# Mutations in a minibinder against a Cupin 2 conserved barrel domain protein

The target is a Cupin 2 conserved barrel domain protein from Odoribacter.

Target sequence: MKPENIFAQIAEAGEEEQFDLLFKSPNCRIDRIVSSGHSSPKGFWYDQENDEFILLIQGEATLEFEDRKVTLKKGDYLHIPKNCKHRLDSTSIEPVCVWLCVFDIE

Starting binder sequence: NLRERFVIRFFRNLMAREIVETPEDIEKYKEKAKKNIKQLYEIFKDEKLKKKLEKVAEEMIKEKIEKLANQ

All structures and effects on binding described here are computed predictions, not laboratory measurements.

1. F6->V, in the binder's first helix, is predicted to be neutral relative to the starting design, which serves as the first parent. The F6 ring rests against target P41, whereas the shorter valine makes no lasting contact with the target. This suggests that the ring contributes little in this setting. The parent stays as it is.

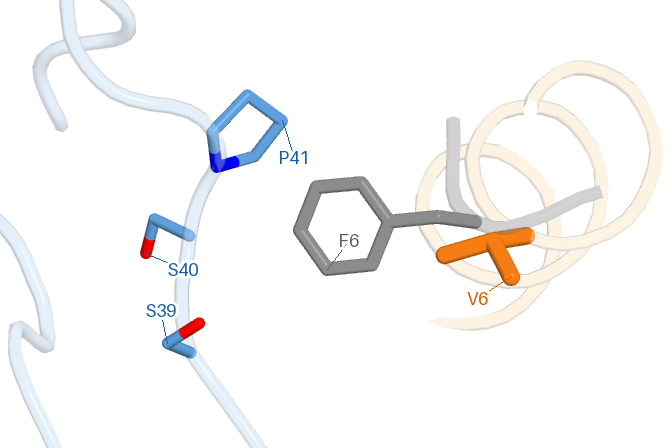
F6->V near target S39, S40 and P41, with the old side chain in gray, the new one in orange and target residues in blue. Each close-up shows one of several predicted models, with close polar atoms joined by dashes; a bond that most other predictions lack is treated as absent in the text.

2. N13->M, also in the first helix, comes out level with the parent in the prediction. N13 lies against target E17 and hydrogen bonds to both its backbone and its side chain. Methionine gives up those bonds and meets target F19 instead, so a nonpolar contact may be compensating for the polar ones. N13 is kept.

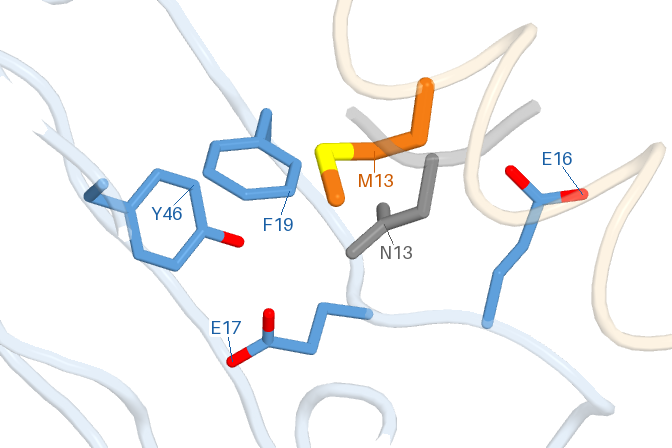
N13->M with target E16, E17, F19 and Y46.

3. R9->P is predicted to be beneficial. R9 forms a salt bridge with target E15 and a hydrogen bond to its backbone. Proline loses both but still sits against target E15 and E16, and binder N13 also loses its bond to the target E17 side chain. The contacts do not explain the gain, particularly as proline usually strains a helix. This mutant becomes the parent.

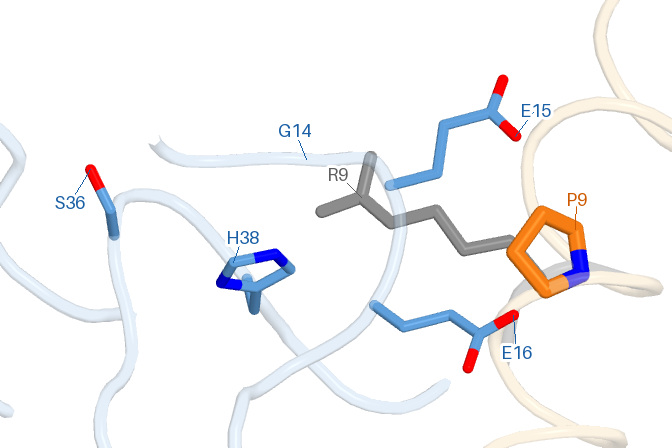
R9->P with target G14, E15, E16, S36 and H38.

4. P9->R together with A16->K comes out behind in the prediction. Arginine restores the salt bridge to target E15, and binder N13 regains its bond to target E17. Where A16 has no stable contact, lysine pairs with target E16, bonds to the E17 backbone and touches F19. Binder F6, however, leaves target S39. Undoing the favorable proline plausibly contributes to the loss, but the lysine's own effect is unknown. Neither mutation is kept.

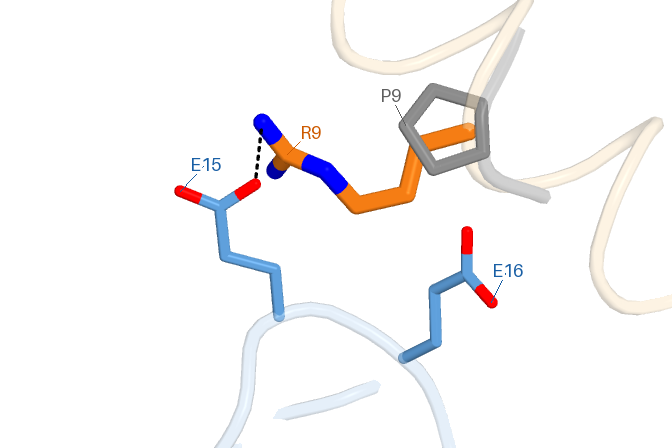
P9->R beside target E15 and E16.

5. The pair P9->V and N13->I is predicted to be strongly deleterious. In the parent, these positions cover target E15, E16 and E17, with N13 bonding to the E17 backbone. The mutant cannot be placed reliably on the target. Two beta-branched side chains a turn apart may disturb the first helix, though neither can be singled out.

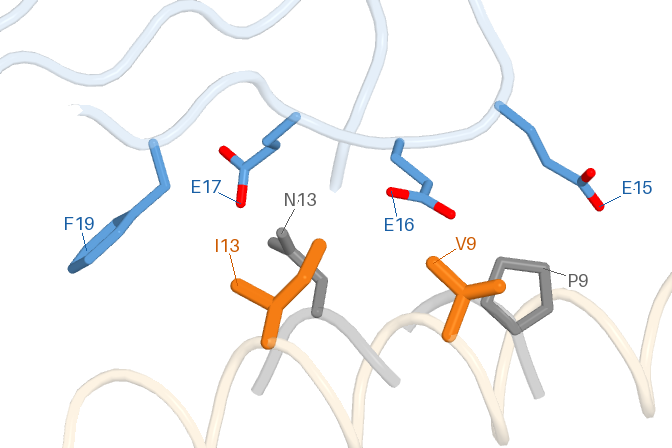
P9->V and N13->I with target E15, E16, E17 and F19.

6. Combining F6->A with I43->W, in the second helix, is predicted to diminish binding. Alanine loses target S39 and P41 and only grazes E16. Tryptophan lies against target K42 and G43, where isoleucine covers G43 and F44. Binder Q39 gains contact with target W45, while binder F10 and N13 no longer rest on target S40 and E17, respectively. Poorer coverage of target F44 may matter, but the two mutations are not separated here.

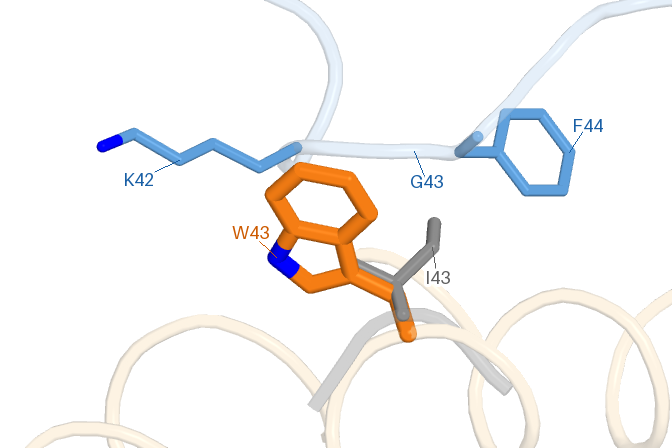
I43->W with target K42, G43 and F44.

7. L14->F, in the first helix, falls far behind the parent in the prediction. Both leucine and phenylalanine contact target F44 and Y46, so a change of partners is not the cause. One possibility is that the larger, rigid ring fits poorly against these two aromatic side chains.

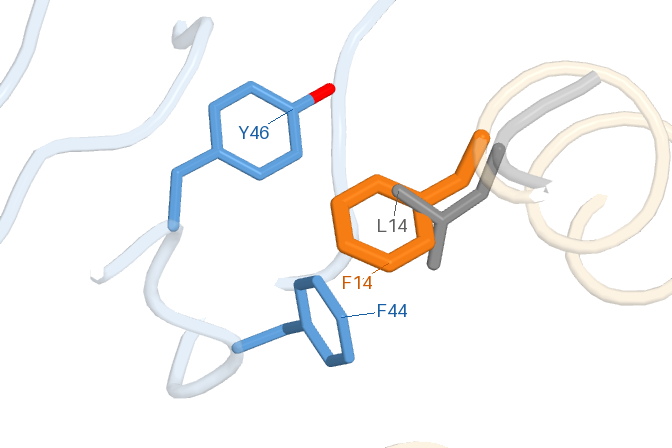
L14->F next to target F44 and Y46.

8. R17->K is predicted to be deleterious. Like arginine, lysine touches target F19 and keeps the backbone hydrogen bond to target R29, and it adds a salt bridge with target E17. Elsewhere, binder F6 loses target S39 and binder N13 no longer lies against target E17. Positive charge alone is apparently no substitute for the length and flat guanidinium group of arginine.

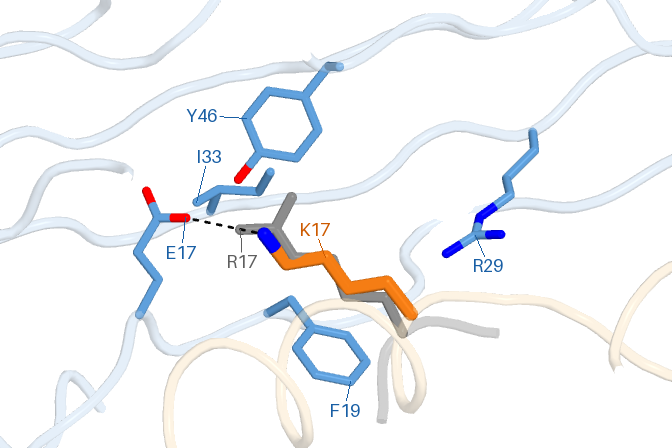
R17->K with target E17, F19, R29, I33 and Y46.

9. I43->K is predicted to diminish binding sharply. The parent's isoleucine sits on target G43 and F44, while the lysine mutant has no dependable bound arrangement. A glycine and a phenyl ring offer a largely nonpolar surface, which probably suits a compact hydrocarbon better than a long, charged side chain.

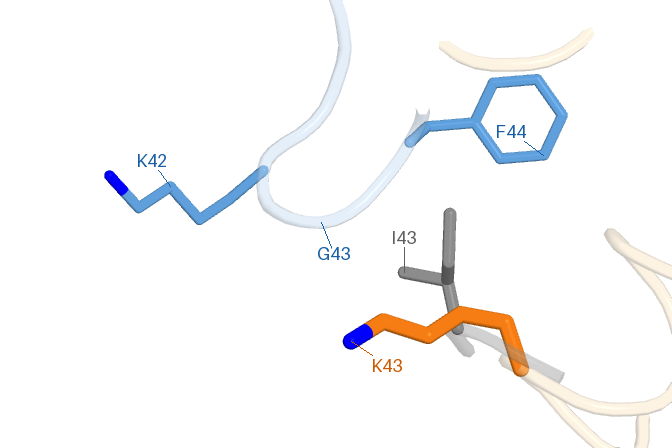
I43->K near target K42, G43 and F44.

10. With N36->E, in the second helix, the mutant comes out far behind in the prediction. Asparagine and glutamate both touch target F44, so the contacts alone give no reason. A negative charge beside that ring may be costly, since it would lose some water without gaining a positive partner on the target.

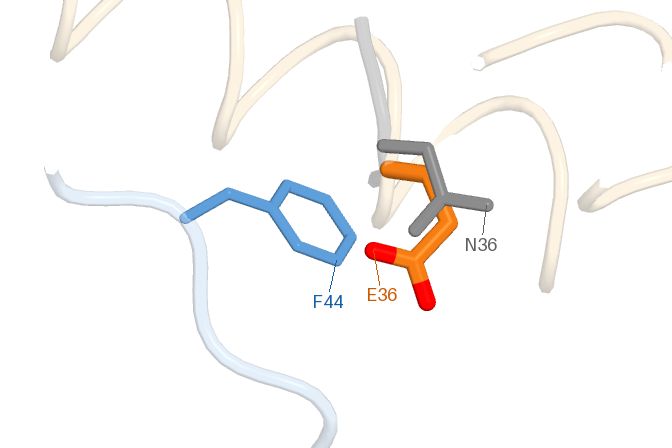
N36->E beside target F44.

11. The double mutation R17->W and L40->I is predicted to be deleterious. Tryptophan retains the contact with target F19 and the backbone bond to R29, spreads onto target R29 and F103, and hydrogen bonds to target D31. Binder position 40 touches target F44 with either side chain. The wider footprint brings no net benefit, and the cost could come from the bulky indole, the altered branching at position 40, or both.

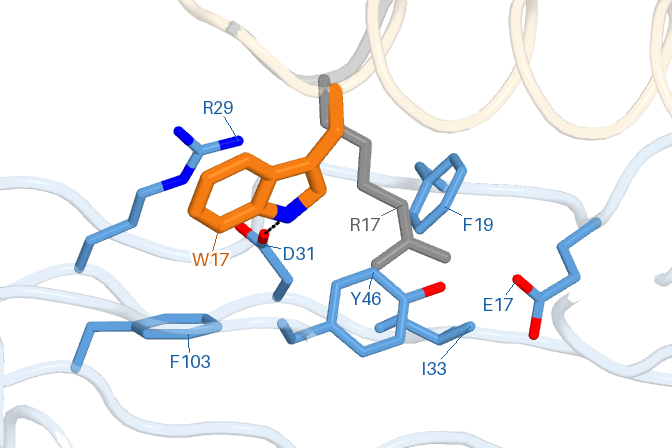
R17->W among target residues including F19, R29, D31 and F103.

12. N13->S leaves predicted binding essentially unchanged. Asparagine lies along target E16 and E17 and bonds to the E17 backbone, whereas serine only brushes target E16, E17 and F19. As with methionine, that hydrogen bond appears dispensable. The parent still carries only R9->P.

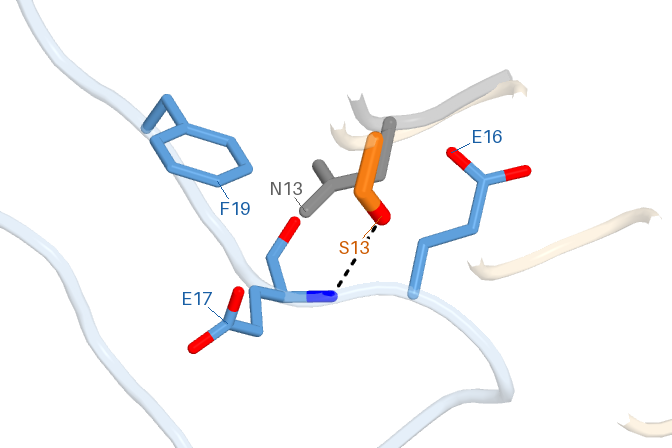
N13->S with target E16, E17 and F19.

13. On its own, I43->W is predicted to be strongly deleterious. In place of isoleucine's fit against target G43 and F44, no reliable complex emerges. Hydrophobicity therefore seems insufficient, and the indole may simply be too large. This mutation could account for the loss in mutant 6, although it is unclear why that loss is milder with F6->A present.

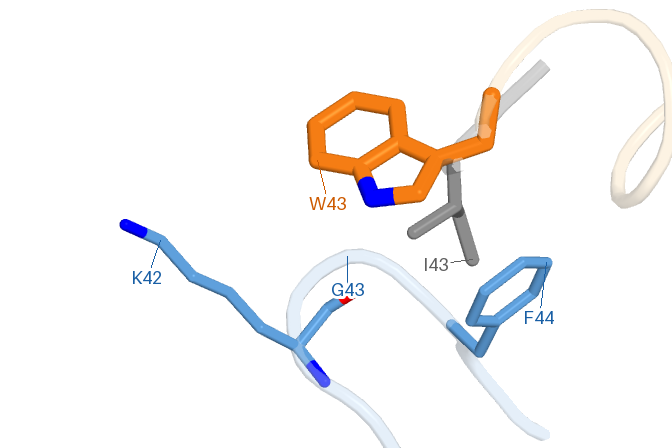
I43->W alone, with target K42, G43 and F44.

14. N13->R comes out far behind in the prediction. Arginine forms a salt bridge with target E17 but loses asparagine's backbone bond and its contact with target E16. Since methionine and serine manage without that bond, a likelier problem is accommodating a long, positively charged group here. Pairing opposite charges does not guarantee a gain.

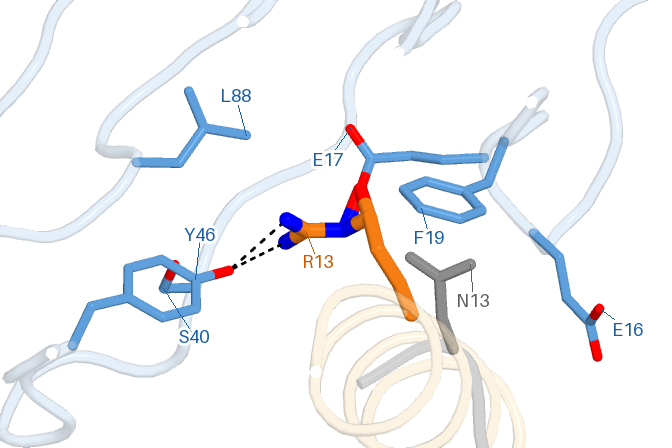
N13->R with target E16, E17, F19, S40, Y46 and L88.

15. F10->V is predicted to diminish binding greatly. From the first helix, the F10 ring reaches target S40, P41, F44 and Y46, and with valine the binder's placement becomes uncertain. Valine is probably too small to fill this part of the target loop. The same substitution is neutral at binder position 6, where the ring has a more limited contact.

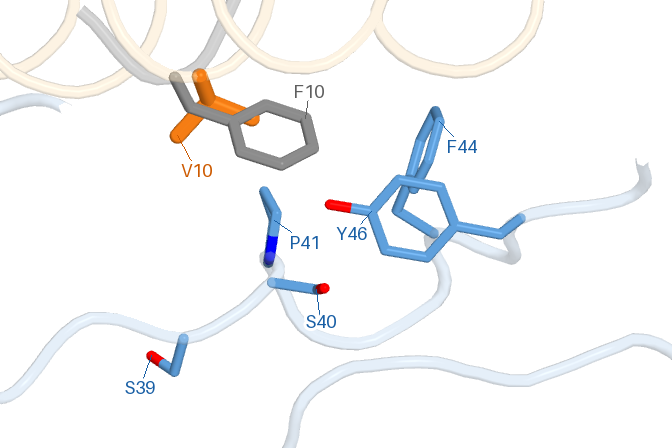
F10->V with target S39, S40, P41, F44 and Y46.

16. N13->D is predicted to boost binding. Aspartate, nearly the same shape as asparagine, keeps the contacts with target E16 and E17 and the bond to the E17 backbone, and also reaches target F19. Binder N36 loses contact with target F44. The new negative charge sits close to both glutamates, which would ordinarily be unfavorable, so the contacts leave the gain largely unexplained. This mutant, with R9->P and N13->D, becomes the parent.

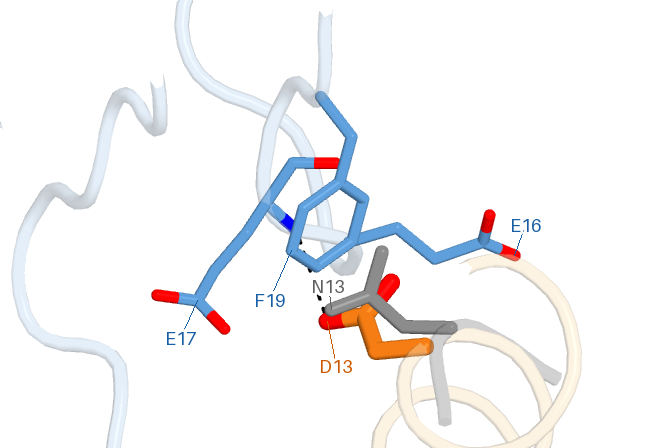
N13->D beside target E16, E17 and F19.

17. I19->L with I61->T comes out ahead in the prediction. In the loop after the first helix, I19 touches target K24 and R29, and leucine extends this to target L21. Binder R17 gains contact with target I33 and binder E21 settles against target K24, while binder D13 leaves target F19. Position 61, in the third helix, has no consistent target contact before or after. A better fit of leucine on the target's strands is plausible, but neither mutation is tested alone. Both pass into the new parent.

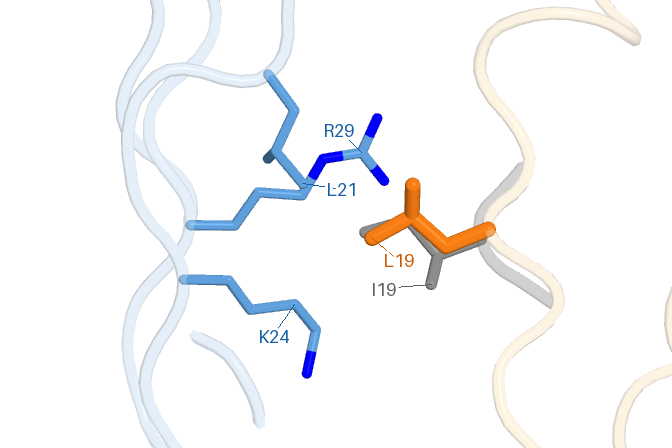
I19->L with target L21, K24 and R29.

18. Together, F10->I and L19->W are predicted to be highly deleterious. In the parent, F10 nestles among target S40, P41, F44 and Y46, and L19 lies on target L21, K24 and R29. The mutant finds no convincing position on the target. Removing the F10 ring echoes mutant 15, though crowding by tryptophan could also contribute.

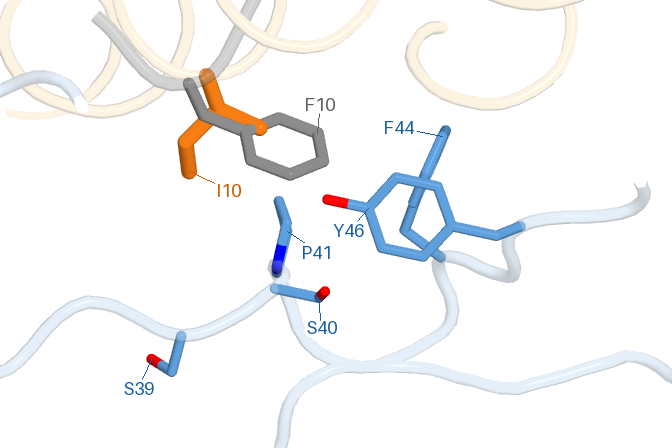
F10->I with target S39, S40, P41, F44 and Y46.

19. L40->V ends up far behind the parent in the prediction. Valine still touches target F44, as leucine does, but binder E21 no longer rests against target K24. The shorter, beta-branched side chain may support the target ring less well or weaken the second helix, though the contacts do not settle this. The parent is retained.

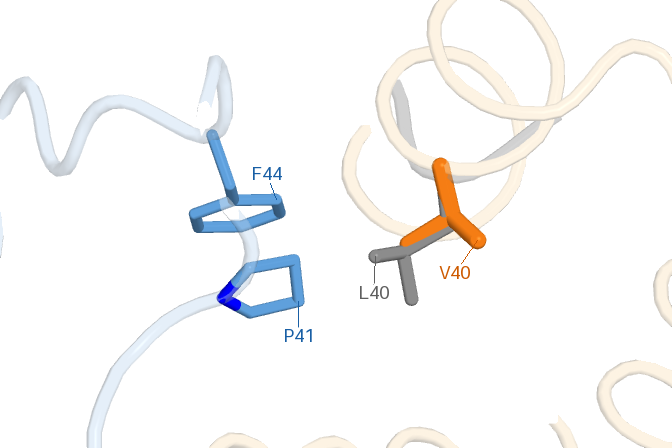
L40->V near target P41 and F44.

The best design is mutant 17, which carries R9->P, N13->D, I19->L and I61->T. It comes out far ahead of the starting design in the prediction, and its interface is modelled with confidence.

Final binder sequence: NLRERFVIPFFRDLMARELVETPEDIEKYKEKAKKNIKQLYEIFKDEKLKKKLEKVAEEMTKEKIEKLANQ

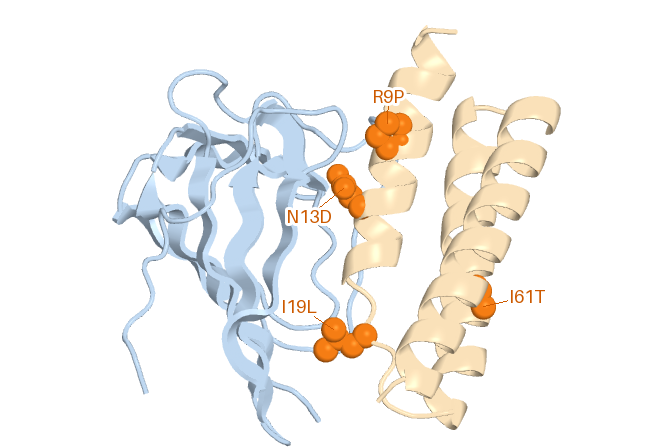
The final complex, with the target in pale blue, the binder in pale orange and side chains that differ from the start as orange spheres.

The predictions favor a closely fitted nonpolar surface against the target loop from S40 to Y46, especially around target F44. On the binder, this means phenylalanine at position 10, leucines at 14 and 40, and isoleucine at 43. Binder Q39 adds a hydrogen bond to the target W45 backbone and binder F44 touches target P41, though neither is varied. Binder position 6 tolerates valine in the starting design.

Along the target's strands, the predictions favor binder R17 against target F19 and I33, and binder L19, introduced alongside T61, against target L21, K24 and R29. Binder E21 forms a salt bridge with target K24. At the acidic stretch of target E15 to E17, proline is preferred at binder position 9 and aspartate at 13, while binder R5, R12 and R17 supply the salt bridges in the final model.

The changes predicted to be worth avoiding in the binder are shrinking F10 or L40, putting a large ring at 14 or 43, placing charge beside target F44 through 36 or 43, and using arginine at 13 or lysine at 17. Side-chain fit appears to be a better guide against this target than added contacts or salt bridges.